Side-chain swaps in a nanobody against EspH

The target was the mycobacterial ESX-1 secretion-associated protein EspH.

Target sequence: MDNVADLDAVHDYHGHEAVDDDFVFDASDAVDATDEEQTPVIQAINPPGTVAVTAYLGGSVAHVDLDPKVTTLTESQLAEEIRVVAGVAAKRASAVVHVGVVNMFVEQGMDLRDARDFVETNMPFATPDQADEADLALIARHSEPED

Starting nanobody, numbered sequentially along the chain: QVQLVESGGGLVQAGGSLRLSCAASGNISNIILMGWYRQTPGSQRELVATIAVGSAGFAGNTNYVDSVKGRFTISGDNAKNTVYLQMSSLKPEDTAVYYCNLKKLNVNVVVVYDYWGQGTQVTVSS

Computed backbone of the complex, before any changes:
Amino acid sequence: MDNVADLDAVHDYHGHEAVDDDFVFDASDAVDATDEEQTPVIQAINPPGTVAVTAYLGGSVAHVDLDPKVTTLTESQLAEEIRVVAGVAAKRASAVVHVGVVNMFVEQGMDLRDARDFVETNMPFATPDQADEADLALIARHSEPED
Amino acid sequence: QVQLVESGGGLVQAGGSLRLSCAASGNISNIILMGWYRQTPGSQRELVATIAVGSAGFAGNTNYVDSVKGRFTISGDNAKNTVYLQMSSLKPEDTAVYYCNLKKLNVNVVVVYDYWGQGTQVTVSS
């Protein structure tokens, strides 16, 4: 897992005491990422378990783990599999951000339905349903032969 | 970092109007909310109004504290990265230091960082 970079872990310093908003919100981490102060990450794994991609919540790849069985693939096939799994990881990460931003708007007084509509319409974050669709597409990719 | 420059405060008679402005500059990416808060001596800073900000700029999603509804209007100008608070039908109890606030999202940890202006005094005399 993950991590929390040294952010404003801090004490939420943007205004000092006169400002009273001093918590760090970490949607992916309801866990106590004991964290070793790592930035939160999301992992996607293909159905055979041979390619795992770990991405930061912003969508960039933190690392890729490959099982030795990937050597049964051509370089081109392996490259494509990594790209697809990384896309799923990024989509899931984006959906985590989506939920977190919705929660922040609700905390600021926006009605939940309005917050969901605003984020979906006006921000570039995937919905949880879109992430679920990406997961299913990855599963389907391994259920039928493709040319 | 973000800089917020406020203007428009001053003295006004009860029943009068003022328009506060807050111009944002610097690294203004990932702003999700801007707004106005106010504070009187001895009290905590209280929310007055907010406006949501999306990828295309200021949206029509606004929120107000009950005591100013119908009298104050928050709006934004995307071209100037400026938010306004139009205050009408001012009352002595609106007297306070008004602060511009900007909330910026750090996507990687899903944390909102607050940025504040220096504050501008609004004084409403009876």

All structures and binding effects described here were computed rather than measured.

The first design made two swaps in the starting nanobody, the initial reference: S55L in CDR2 and L105F in CDR3. S55 had hydrogen-bonded to the backbone of target N122, and L105 had rested against target V101, M104 and F125. The design ranked worse and was dropped. L55 reached target M123 and P124 but kept only its main-chain bond to N122, while the new phenylalanine met target V97 and V101, leaving M104 and F125. Either loss could have been responsible.

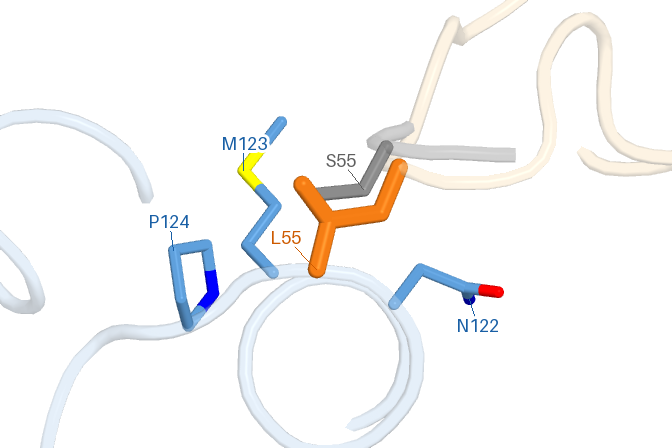
S55L beside target N122, M123 and P124, with the old side chain gray, the new one orange and target residues blue. These views use one predicted model apiece and draw its polar contacts as dashes; the discussion ignores those that don't recur across predictions.

V53A shortened a CDR2 residue that had only grazed target F118 and M123. Predicted affinity was essentially unchanged, so the reference stayed. Alanine brushed the same residues and target F25, suggesting that the valine's extra carbons contributed little in this setting.

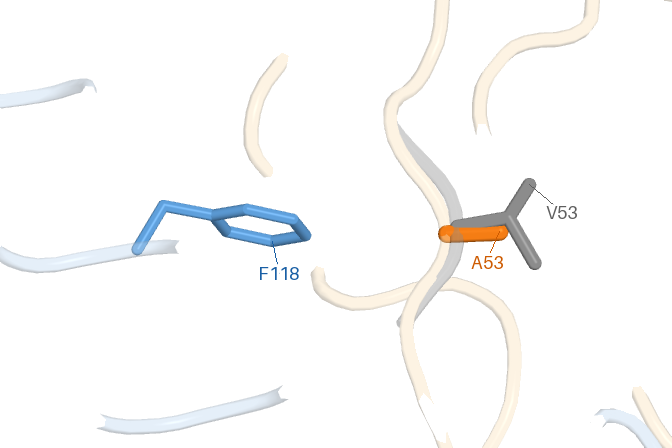
V53A beside target F118.

K103H and N108V came together in CDR3, where K103 had leaned on target Q108 and N108 had hydrogen-bonded to the backbone of target G58. This was a far poorer predicted binder, and neither swap was kept. Its placement on the target was too uncertain for contacts to explain the result.

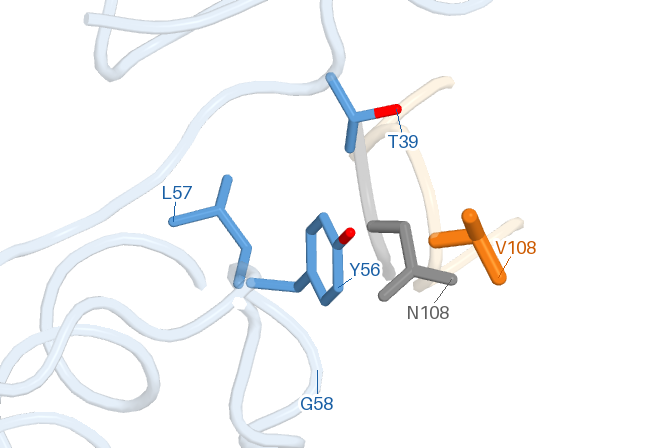
N108V, overlaid on the reference pose, near target T39, Y56, L57 and G58.

Another CDR3 design combined V112L and Y115L. V112 had touched target M104, while Y115 had no consistent partner. The modelled interaction got stronger, making this the reference. L112 still met M104, and as the pose shifted, binder I32 gained contact with target F105 while binder N63 lost its bond to target Q108. Leucine's longer reach may have suited the hydrophobic methionine, but neither swap was tested alone.

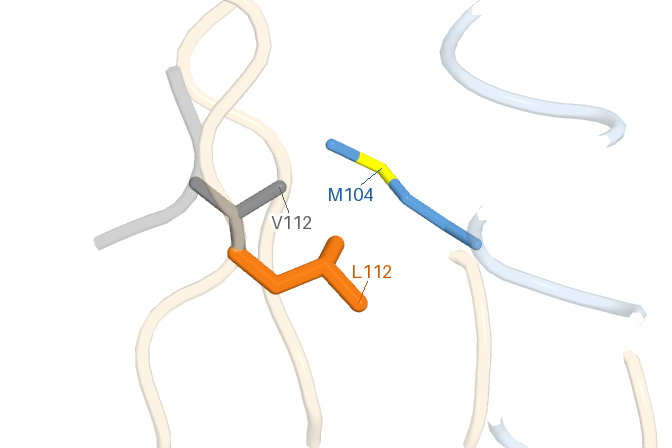
V112L beside target M104.

A56R changed a CDR2 residue without a steady partner, and the accompanying V107I enlarged a CDR3 residue lying against target V97 and F125. Predicted affinity rose, and both swaps entered the reference. I107 kept those partners and added target F25, D26 and A27, whereas R56 found no lasting contact. In CDR1, binder N27 gained a hydrogen bond to target D29, and binder I28 settled against target D22 and F23. Fuller hydrophobic packing by isoleucine was a plausible cause, although the arginine could have contributed.

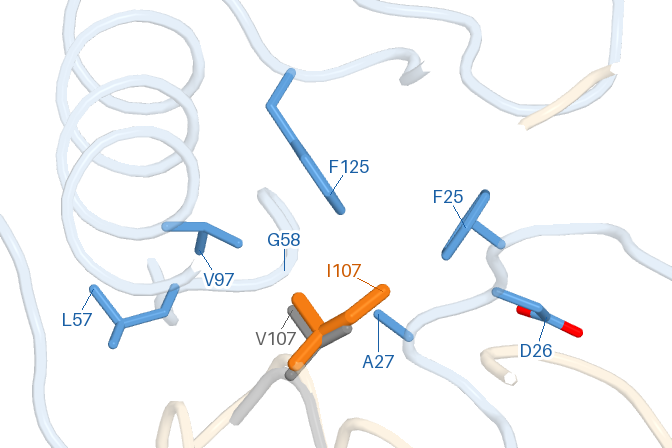
V107I among target F25, D26, A27, L57, G58, V97 and F125.

V109R replaced a CDR3 valine that only skimmed target P40 in the reference. The swap was computed to be favorable and was carried forward. R109 formed a salt bridge with target D35 and lay against Q38. Pairing a long, positive side chain with that acid probably outweighed the losses in CDR1, where binder N27 and S29 stopped bonding to target D29 and binder I31 left target F23.

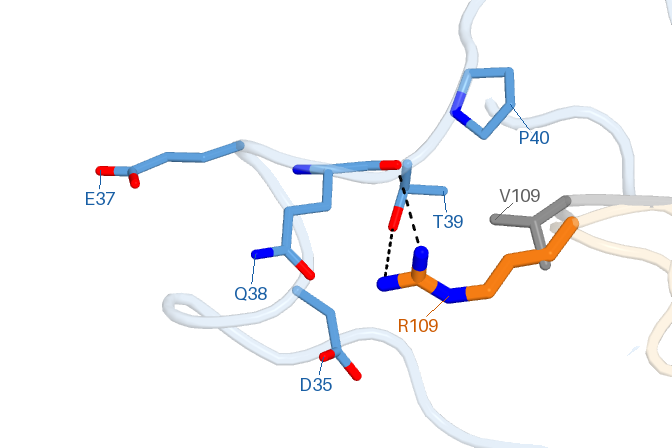
V109R near target D35, E37, Q38, T39 and P40.

G57N in CDR2 was paired with N106L in CDR3. G57 had lightly touched target F23, and N106 had no stable contact. The modelled interaction got weaker, so the reference held. N57 grazed target N122 and L106 lay against target D29, while binder N30 lost its hydrogen bonds to target V24 and D26 in the shifted pose. Those lost bonds, or a nonpolar leucine beside an acid, may have been the cost.

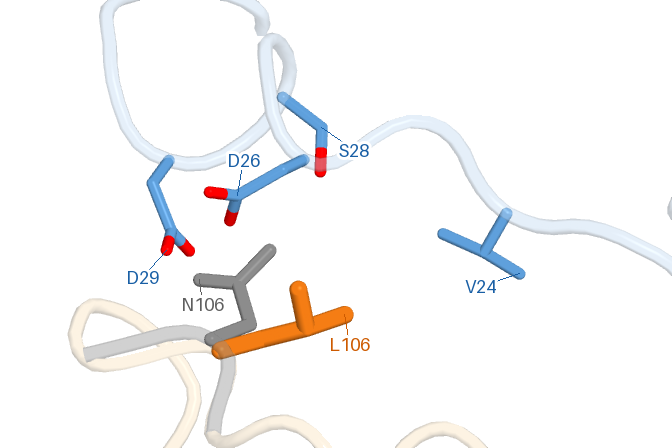
N106L near target V24, D26, S28 and D29.

I28L altered the branching of the CDR1 side chain resting on target D22 and F23. The design ranked about level with the reference and was not adopted. Leucine kept both contacts, so the exact shape there appeared unimportant.

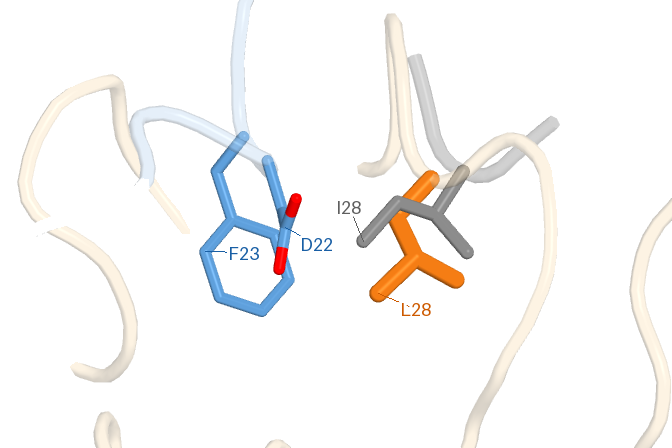
I28L beside target D22 and F23.

G57I and N106R again replaced the glycine near target F23 and the asparagine without a steady partner. Predicted affinity fell, and the pair was discarded. R106 made a salt bridge with target D29, but I57 had no consistent contact, and binder V53 and F58 both left target F23. Both designs that replaced G57 ranked worse, hinting that CDR2 needed glycine's backbone freedom, though both also changed position 106.

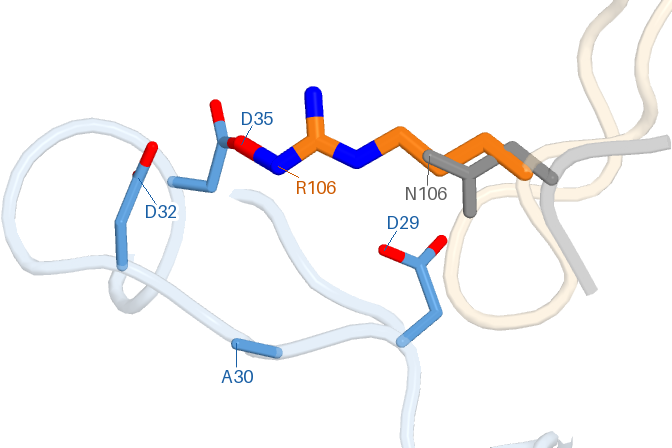
N106R near target D29, A30, D32 and D35.

I28K came with N106V, replacing the isoleucine on target D22 and F23 and the same unengaged asparagine. The modelled interaction hardly changed, and the reference remained. K28 held F23 but not D22, and V106 found no regular partner. Packing on D22 therefore seemed dispensable, and position 106 seemed to tolerate some change.

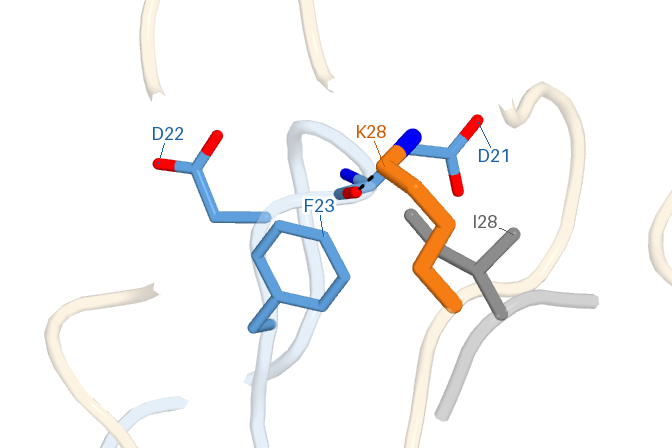
I28K beside target D21, D22 and F23.

I107M exchanged the CDR3 isoleucine nestled among target F25, D26, A27, V97 and F125. The result was a poorer predicted binder and was set aside. Methionine met only target V24 and F125. The pose moved, and binder N30 lost its bonds to the target backbone, although binder N27 and S29 gained bonds to target D26. A flexible, unbranched chain probably filled this site less well than isoleucine.

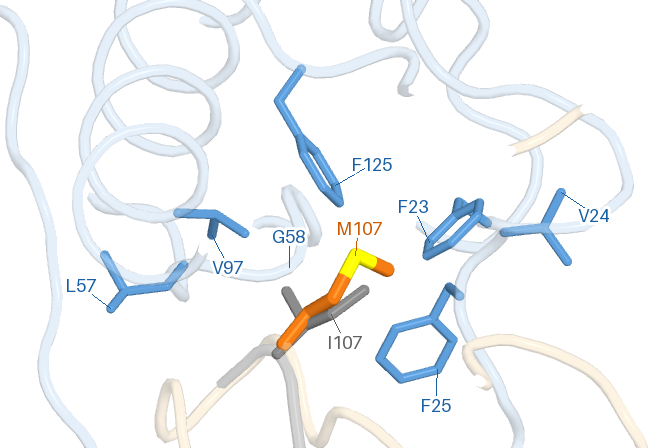
I107M among target F23, V24, F25, L57, G58, V97 and F125.

N30L in CDR1 was combined with G54L in CDR2. N30 had bonded to the backbone of target V24 and D26 and touched F25, while G54 had sat at the fringe of target F23, F25, F118 and N122. The design ranked far worse and was dropped. L30 had no steady contact, L54 pressed against target F118 and N122, and binder I32 and V53 lost target F25 and F23, respectively. Lost hydrogen bonds and crowding at position 54 were both plausible causes.

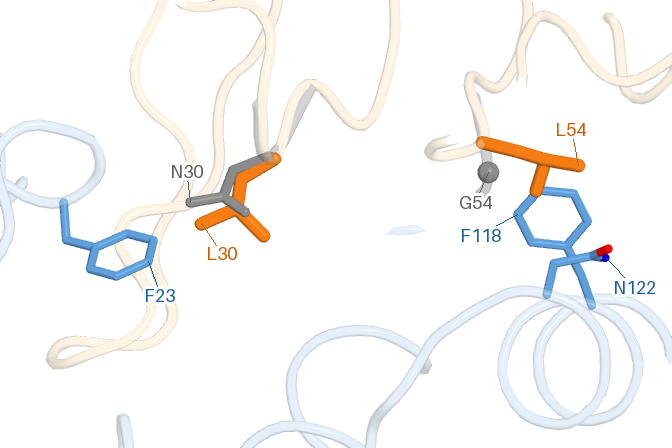
N30L and G54L with target F23, F118 and N122.

G54M alone changed that same glycine at the edge of the target's phenylalanines. Predicted affinity fell sharply, and glycine was retained. M54 lay against target N122, and binder I28 lost target D22, which hardly explained so large a drop. Together with G54L, this suggested that the position lacked room for a large side chain or needed a backbone shape favored by glycine.

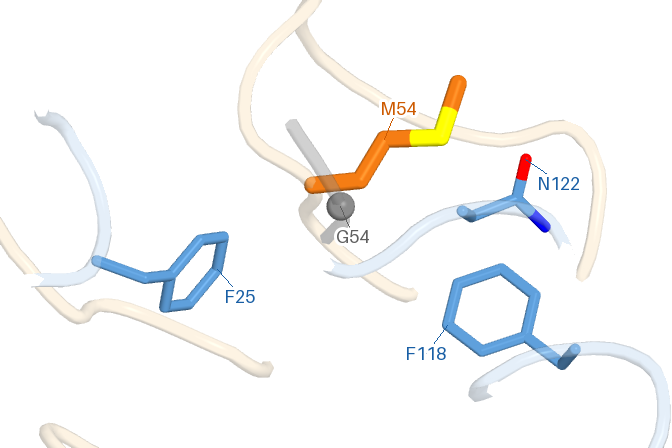
G54M near target F25, F118 and N122.

I28V trimmed the CDR1 isoleucine lying on target D22 and F23. The swap was computed to be neutral and was not kept. Valine preserved both contacts, again pointing to a tolerant position.

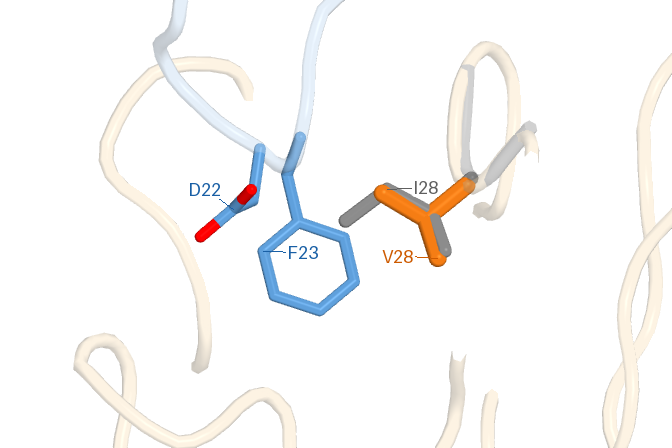
I28V beside target D22 and F23.

N108L replaced the CDR3 asparagine that touched target V31 and bonded to the backbone of target G58. This swap was computed to be unfavorable, leaving the reference in place. Leucine only brushed target T39, P40, Y56, L57 and G58, and binder N30 lost its backbone bonds as the pose shifted. Leucine's side chain cannot hydrogen-bond, a likely handicap shared by the valine tried there earlier.

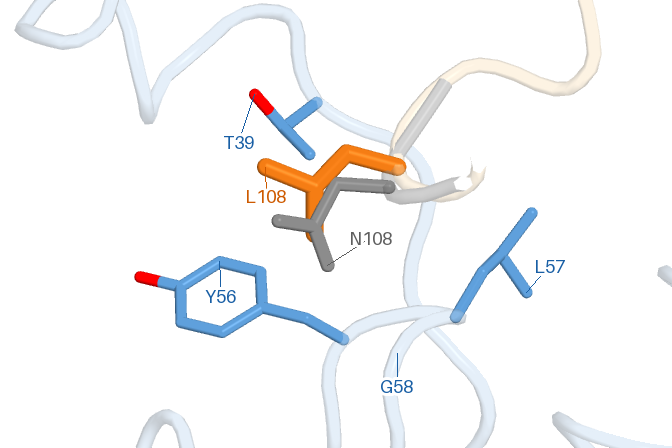
N108L near target T39, Y56, L57 and G58.

The best design overall carried A56R, V107I, V109R, V112L and Y115L. It was a far better predicted binder than the start, with a confidently modelled interface.

Final sequence: QVQLVESGGGLVQAGGSLRLSCAASGNISNIILMGWYRQTPGSQRELVATIAVGSRGFAGNTNYVDSVKGRFTISGDNAKNTVYLQMSSLKPEDTAVYYCNLKKLNINRVVLYDLWGQGTQVTVSS

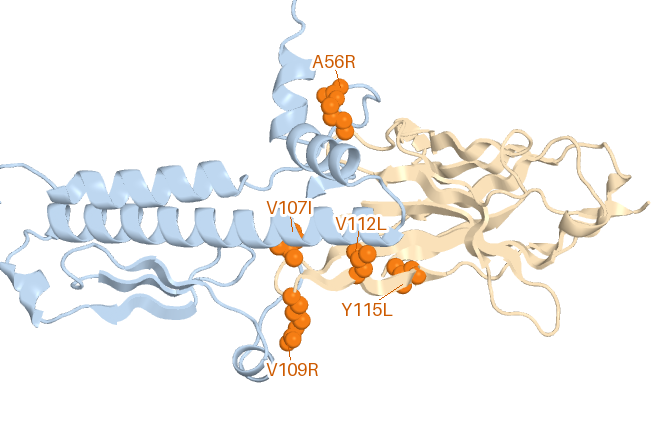
The final complex, with the target pale blue, the binder pale orange and side chains that differ from the start as orange spheres.

The predictions favored branched hydrophobic side chains against the target's nonpolar helical surface and nearby phenylalanines. Binder I32, L33, L105, V110 and L112 covered the face running from target V97 to Q108, while binder I107 bridged target F25, V97 and F125. Around this core they favored specific polar partners: binder R109 for target D35, and binder N30, S55 and N108 for the target backbone at V24 and D26, N122, and G58, respectively. Binder position 28 accepted several side chains, all of which reached target F23.

The predictions argued against bulk at binder G54, methionine at 107 and nonpolar replacements for N108. Less directly, since these were changed only in pairs, they also favored keeping binder N30, S55, G57, K103 and L105.